The binder covered a surface made mostly of loops on a DRBM domain-containing protein from Rhizoctonia solani. Methionine, phenylalanine, valine and tryptophan side chains formed a hydrophobic patch there, flanked by an aspartate and an arginine.

Target sequence: MSHWELKPKGTQTWVECLNEWSDKVGARINWECSLTQSSSQAWRATPIIDGATMSRFTGEGTSKDAAKNAAAFALNKAHVLWRRN

Starting minibinder, 73 residues: MSENEEEIRELEEMERELYEIWRILLQRYIRLYRKPGLSDEERDRIRRRFERKARRIDVKVDFLERKMERLRQ

This is the structural model for those sequences.
């Protein structure tokens, strides 16, 4: 079974690539973001795909966007994104 | 390569296999969750079933990652 590989081009972010994937396969992505007090990377972002919370792929960063990009990178690294058909 | 590097490589292979299973579970979940004619309760049951199976994989991945972290310094 093949997996979808995110390949950011130019200034494209990991989240932008993930959104392209979701559009192509018809997946709906939402985000759960929170702020922590115990780390220099204060933001956490957990992807939610079609209602299922992906806690394993929670990203961290200095901003919401950085945390989301870390999560998208983690999803890609794990080869868990699927292809349509 | 060092003994630690060889063990890390073995653990990474095990982790890849677990993620492959996780991906298959997710694909199955998406196909089931999107079937037309399902009630909200039926969708919730499908989601909870996926989440239980995925959690078992997550526990194993967490163990592997913690072990690799200790080996890497």
């Amino acid at each position: 079974m093949s997996h979808w590989e995110l390949k950011p081009k130019g200034t494209q972010t990991w989240v932008e690539c993930l959104n392209e994937w979701s559009d192509k396969v018809g997946a709906r992505i939402n985000w759960e973001c929170s702020l922590t007090q115990s780390s220099s990377q204060a933001w956490r972002a957990t992807p939610i795909i079609d209602g299922a919370t992906m806690s394993r792929f929670t990203g961290e960063g200095t901003s919401k966007d950085a945390a989301k990009n870390a999560a998208a990178f983690a999803l890609n690294k794990a080869h868990v994104l699927w292809r349509r058909n | 390569m060092s003994e630690n590097e060889e063990e890390i490589r073995e653990l990474e292979e095990m982790e890849r296999e677990l993620y492959e299973i996780w991906r298959i579970l997710l694909q199955r979940y998406i196909r089931l969750y999107r079937k037309p004619g399902l009630s909200d309760e039926e969708r919730d049951r499908i989601r909870r079933r996926f989440e239980r199976k995925a959690r078992r994989i997550d526990v194993k991945v967490d163990f592997l990652e913690r072990k690799m972290e200790r080996l890497r310094q």

All structures and binding outcomes described here were computed, not measured.

The binder's first helix lay across the patch and reached target Asp50, while Asp58, Asp62 and Glu65 on its second helix surrounded target Arg56. Each variant was made from the best design so far, called the parent.

Replacing Trp22 with Met and Val61 with Leu greatly improved predicted binding. On the first helix, tryptophan had touched target Met54, Phe57 and Val80, whereas methionine touched only Val80. On the second, position 61 stayed against target Arg56. Binder Arg23 and Leu26 gained contacts with target Leu81 and Ile49, respectively, so the helix may have settled more favorably, although neither replacement was tested alone. This variant became the parent.

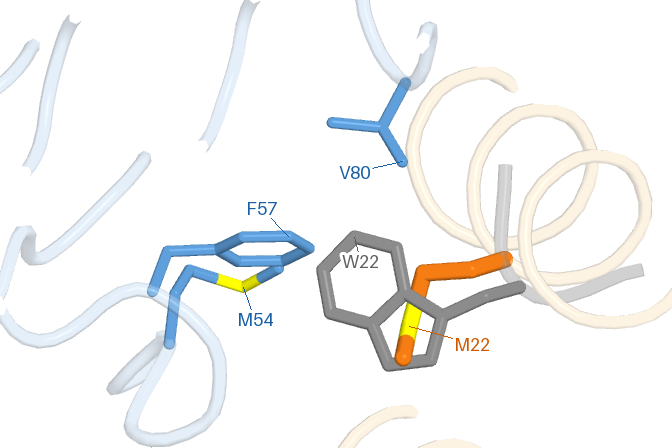
Trp22 to Met beside target Met54, Phe57 and Val80, with the old side chain gray, the new one orange and target residues blue. In every panel, a dashed line is a polar contact in that particular model; the discussion ignores those that don't recur across predictions.

Arg23 to Asp with Leu26 to Phe made for a far worse predicted binder, which could not be placed confidently on the target. In the parent's first helix, Arg23 had rested against target His3, Val80, Leu81 and Trp82, and Leu26 against Ile49, Met54 and Trp82. A short acid may have lacked arginine's reach, or the ring may have crowded leucine's site.

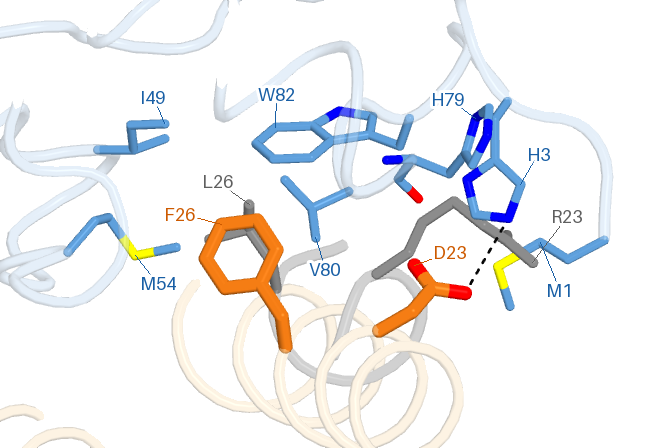
Arg23 to Asp and Leu26 to Phe near target His3, Ile49, Met54, Val80 and Trp82.

The variant carrying Leu61 to Arg and Asp62 to Asn was predicted to bind far more weakly, and no reliable complex emerged. Both original residues had engaged target Arg56, by packing and by a salt bridge. Removing a negative charge while adding a positive one probably made that neighborhood hostile to arginine.

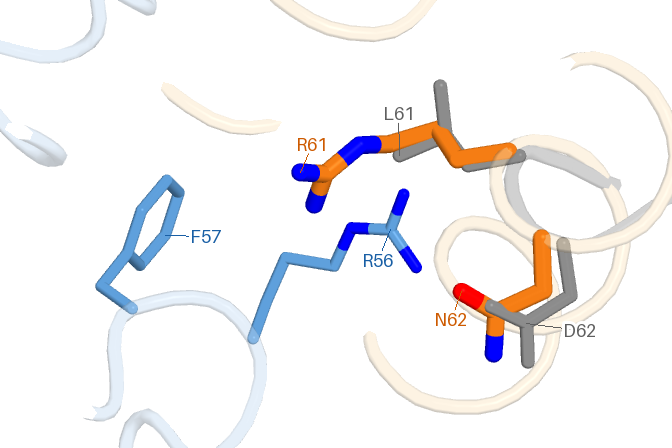
Leu61 to Arg and Asp62 to Asn, laid onto the parent's pose beside target Arg56 and Phe57.

Glu51 to Leu and Glu65 to Trp, both on the second helix, left the binder much weaker in the prediction. Leu51 still touched target Ala52 but could not hydrogen-bond to the Thr53 backbone, and Trp65 gave up the salt bridge to target Arg56 without finding a steady partner. Either polar loss could have contributed.

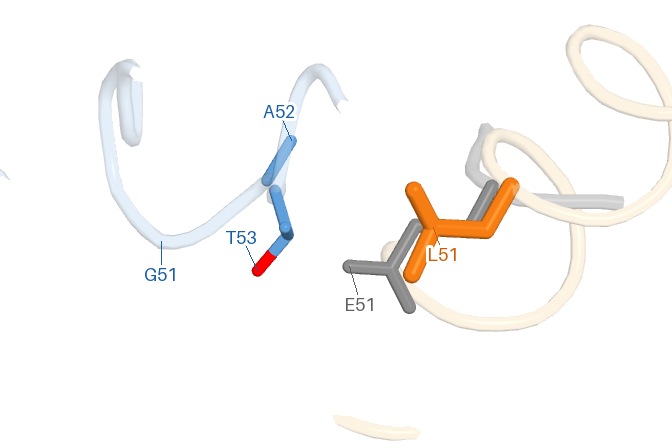
Glu51 to Leu beside target Gly51, Ala52 and Thr53.

With Ile30 to Val and Glu69 to Ala, predicted affinity improved. On the first helix, the smaller valine kept target Trp82 and exchanged Ile49 for Ala27 and Asp50, while binder Asp58 regained a salt bridge to target Arg56. Position 69 had no steady contact before or after, so a better fit at 30 was plausible but unproven. Both replacements passed into the new parent.

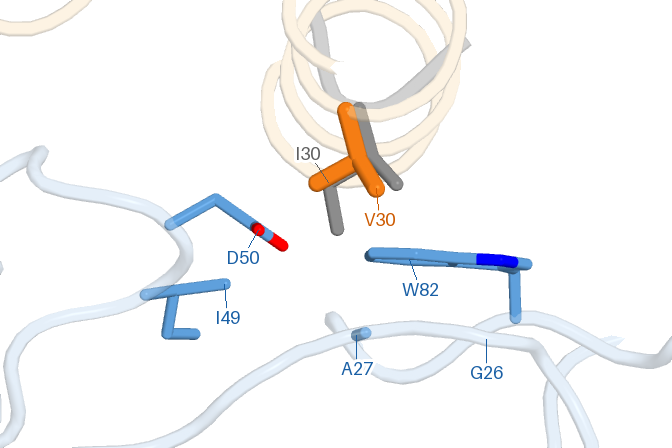
Ile30 to Val among target Ala27, Ile49, Asp50 and Trp82.

Introducing Met22 to Phe and Arg47 to Phe kept predicted affinity about level, and the parent was retained. Phe22 held target Val80 and traded Phe57 for Met54. On the second helix, Phe47 kept target Ala52 but lost Gly51. Much of the packing was thus preserved or exchanged.

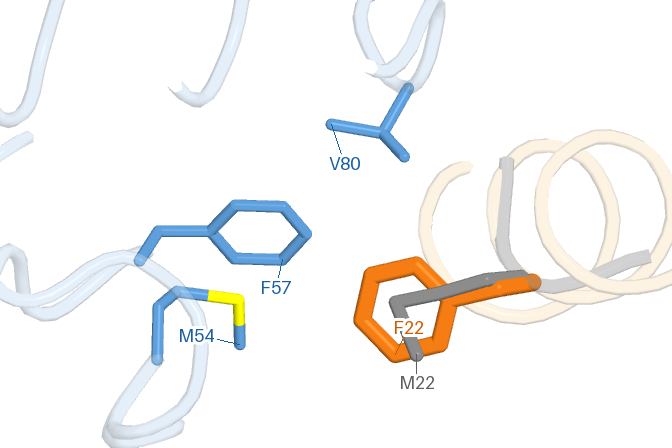
Met22 to Phe against target Met54, Phe57 and Val80.

When Leu26 to Lys was paired with Glu51 to Leu, predicted binding worsened sharply, leaving no trustworthy placement. Glu51 only grazed the target in this parent, whereas Leu26 sat among target Ile49, Met54 and Trp82. The cost of burying a charge there was the likelier explanation.

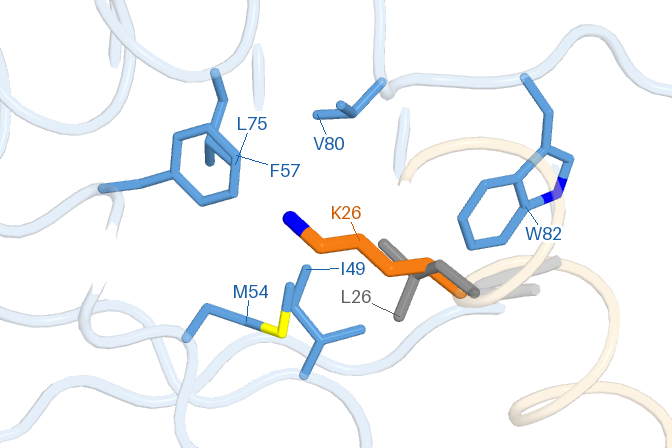
Leu26 to Lys, laid onto the parent's pose among target Ile49, Met54 and Trp82.

Val30 to Tyr with Arg34 to Met gave a worse predicted binder. Tyrosine hydrogen-bonded to the backbone of target Val25 but left Ala27 and Asp50. Methionine, one turn along, lost arginine's salt bridge to target Asp50 and its hydrogen bond to the Gly26 backbone. The new contacts apparently did not repay these losses.

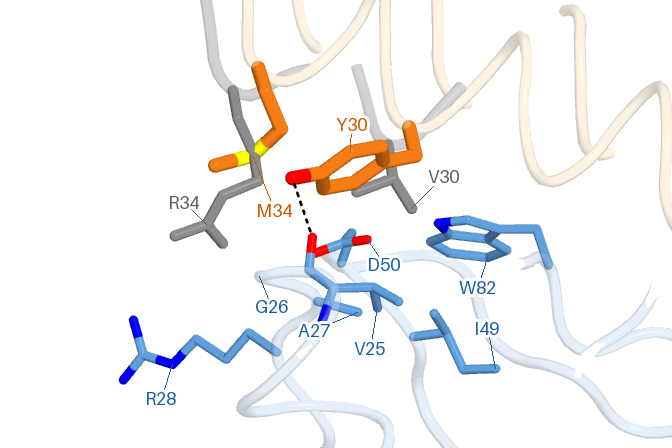
Val30 to Tyr and Arg34 to Met near target Val25, Gly26, Asp50 and Trp82.

The variant combining Leu26 to Glu and Tyr29 to Glu was computed to be a far weaker binder, with no dependable bound arrangement. Tyr29 had packed against target Asp50 and Ala52 and hydrogen-bonded to the Asp50 backbone. In that geometry, one new carboxylate would have faced the hydrophobic patch and the other an acid, both probably unfavorable.

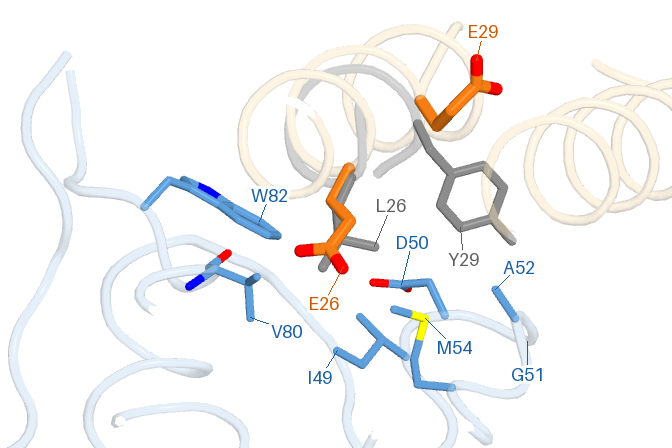
Leu26 to Glu and Tyr29 to Glu, laid onto the parent's pose near target Ile49, Asp50, Ala52 and Met54.

Met22 to Phe and Leu61 to Val left the binder about as good as the parent in the prediction. Phe22 covered target Met54, Phe57 and Val80, and Val61 still met target Arg56. Leucine at 61 therefore seemed dispensable in this background.

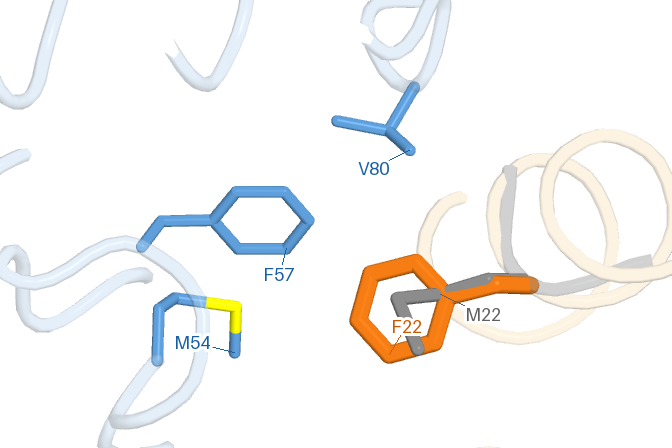
Met22 to Phe beside target Met54, Phe57 and Val80.

For Arg34 to Asp with Glu51 to Ser, predicted affinity was essentially unaltered. Ser51 made no steady contact, and Asp34 put a like charge near target Asp50 in place of a salt bridge. The contacts did not readily explain this tolerance, although Arg34 had itself lain near a like charge, target Arg28.

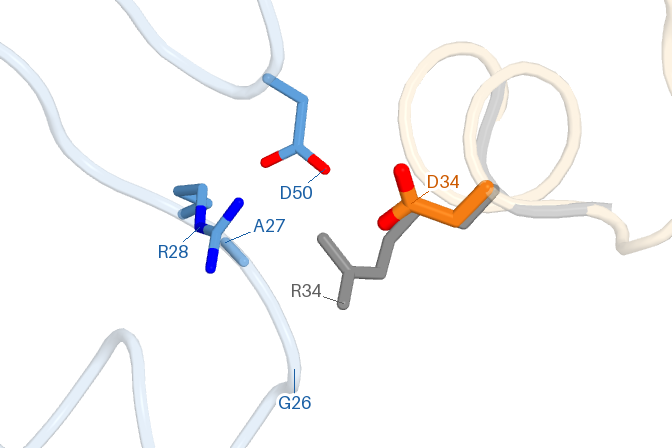
Arg34 to Asp near target Gly26, Arg28 and Asp50.

Introducing Gln27 to Glu and Val30 to Ser roughly preserved the expected affinity. Both first-helix positions still touched target Trp82. Serine also hydrogen-bonded to target Asp50, perhaps compensating for its reduced packing.

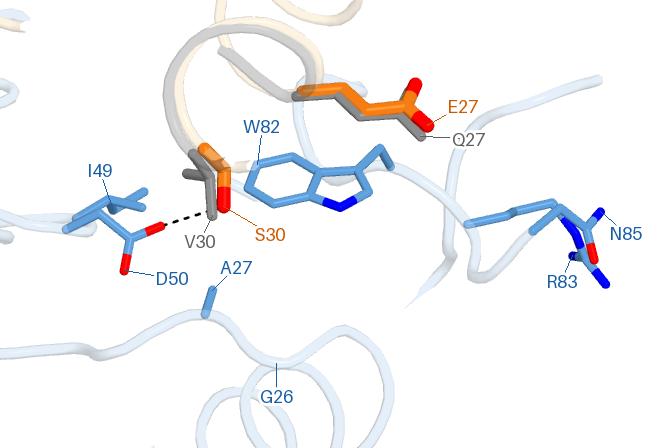
Gln27 to Glu and Val30 to Ser near target Ala27, Asp50 and Trp82.

After Leu26 to Val and Tyr29 to Glu, predicted binding fell steeply, and the binder's position became uncertain. Valine was hydrophobic but may have been too short for leucine's site, while glutamate again replaced a ring beside target Asp50. Their effects could not be separated.

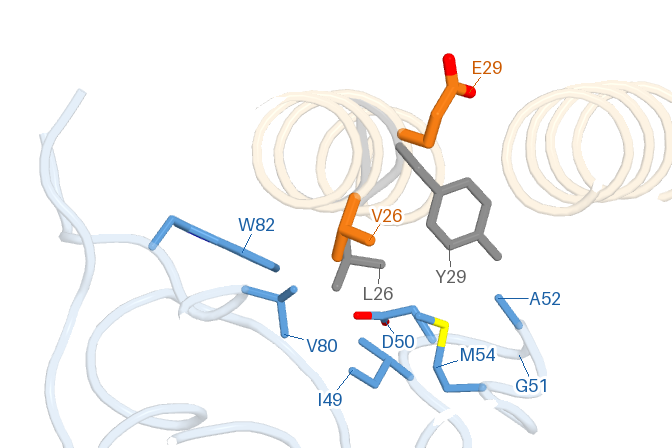
Leu26 to Val and Tyr29 to Glu, laid onto the parent's pose near target Ile49, Asp50, Met54 and Trp82.

Arg23 to Phe with Arg34 to Phe made for a poorer predicted binder. Both rings found packing partners, but position 23 lost its hydrogen bonds to the backbone of target Met1 and His79, and position 34 its polar links to target Gly26 and Asp50. Since aspartate had been tolerated at 34, the loss at 23 was the more likely cause.

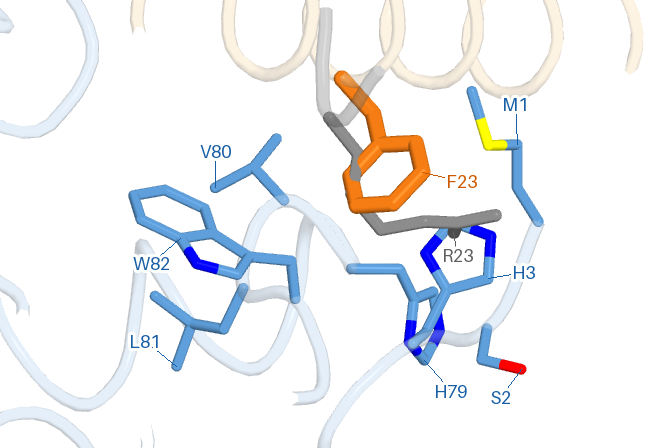
Arg23 to Phe among target Met1, His3, His79, Val80 and Trp82.

The variant with Met22 to Phe and Gln27 to Glu was predicted to bind about as well as the parent. Phe22 added target Met54 to its contacts and Glu27 stayed on target Trp82. Losses elsewhere, including the hydrogen bond from binder Tyr19 to target Arg56, may have offset the extra packing.

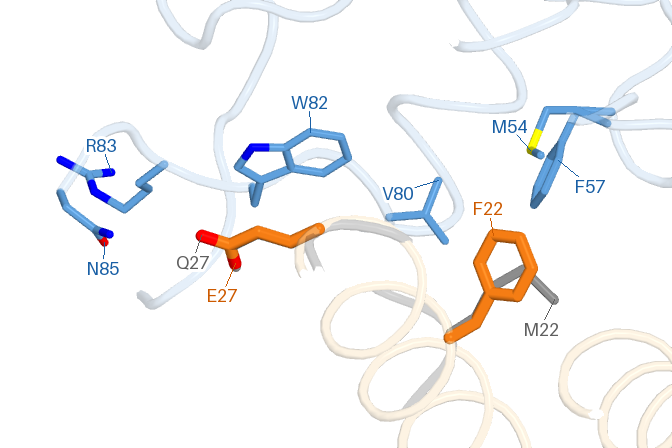
Met22 to Phe and Gln27 to Glu beside target Met54, Phe57, Val80 and Trp82.

Met22 to Tyr and Gln27 to Glu left modelled binding about equally strong. Tyrosine reached target Met54, Phe57 and Val80 as phenylalanine had, and Glu27 kept target Trp82. Position 22 appeared to accept a single ring without profiting from it.

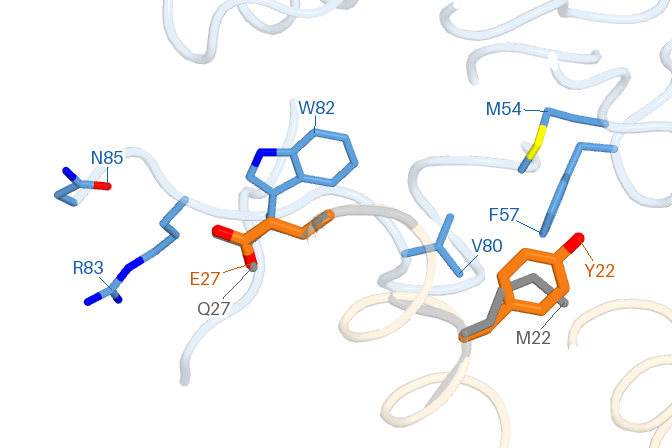
Met22 to Tyr and Gln27 to Glu beside target Met54, Phe57, Val80 and Trp82.

With Tyr19 to Trp and Gln27 to Met, predicted affinity declined. On the first helix, Trp19 retained target Phe57, Ala78 and Val80 but lost both packing and a hydrogen bond with Arg56, while Met27 still touched target Trp82. That hydrogen bond had disappeared harmlessly in other variants, so the larger ring's fit was a more plausible cause, though Met27 could not be excluded.

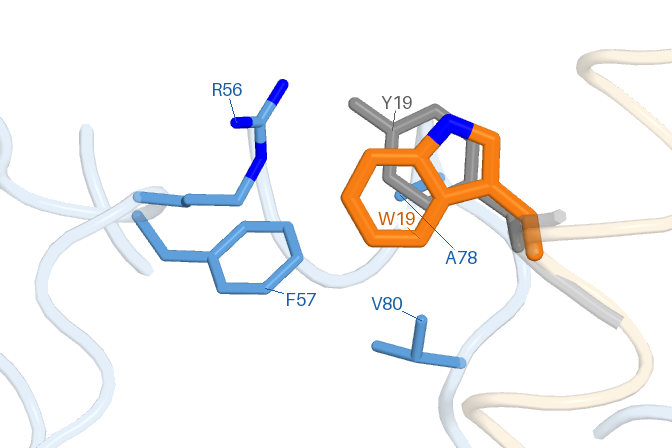
Tyr19 to Trp among target Arg56, Phe57, Ala78 and Val80.

Introducing Arg23 to Lys and Arg31 to His kept computed affinity near the parent's. Lysine preserved packing against target Val80, Leu81 and Trp82 and hydrogen-bonded to Ser2 instead of Met1 and His79, suggesting that another long, positive donor could serve. Position 31 made no steady contact in either form.

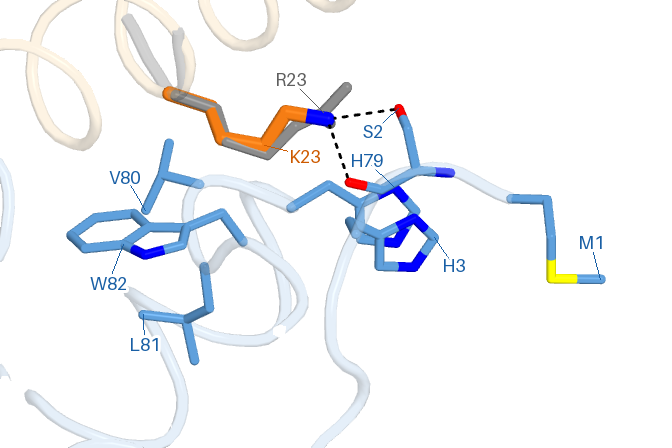
Arg23 to Lys near target Met1, Ser2, His79, Val80 and Trp82.

With Glu6 to Gly and Leu61 to Ile, predicted binding held about steady. Position 6, early in the first helix, had no lasting target contact, and isoleucine lay against target Arg56 as leucine had.

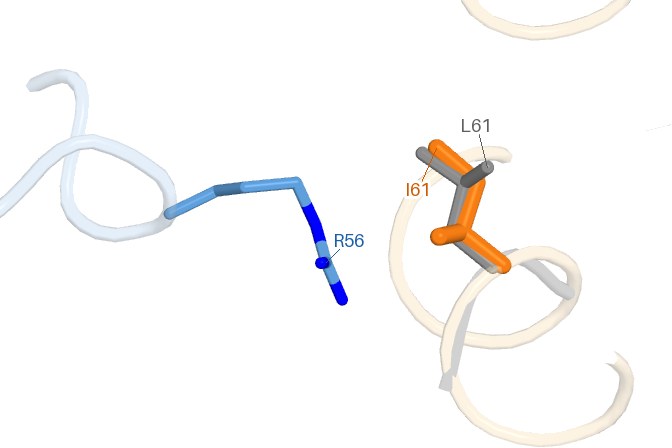
Leu61 to Ile beside target Arg56.

The best design overall carried Trp22 to Met, Ile30 to Val, Val61 to Leu and Glu69 to Ala. It had a confidently modelled interface and was predicted to bind far better than the starting design.

Final sequence: MSENEEEIRELEEMERELYEIMRILLQRYVRLYRKPGLSDEERDRIRRRFERKARRIDVKLDFLERKMARLRQ

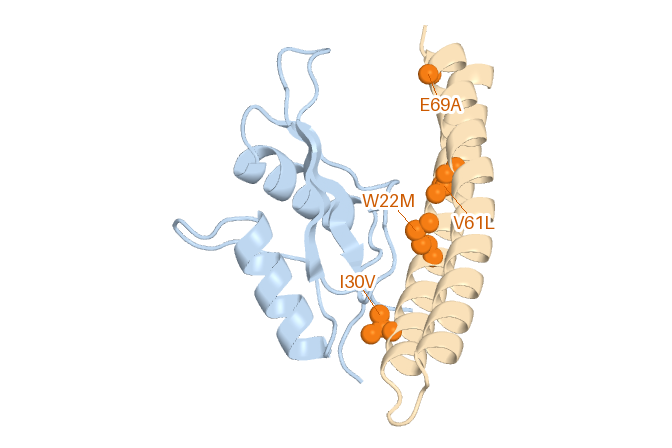
The final complex, with the target pale blue, the binder pale orange and side chains that differ from the start as orange spheres.

Because the replacements came in pairs, preferences at single positions remained inferences. On the first helix, the predictions favored leucine at 26 against target Ile49, Met54 and Trp82, tyrosines at 19 and 29, and arginine or lysine at 23 to combine packing with backbone hydrogen bonds. Methionine, phenylalanine or tyrosine suited position 22, and a small residue such as valine or serine suited 30, while the salt bridge from 34 appeared optional. On the second helix, they favored an aliphatic residue at 61 and acids at 58, 62 and 65 around target Arg56. They disfavored designs that put charge at 26, an acid at 23 or 29, phenylalanine at 23 or extra bulk at 19 or 30, and those that stripped acidic partners from target Arg56.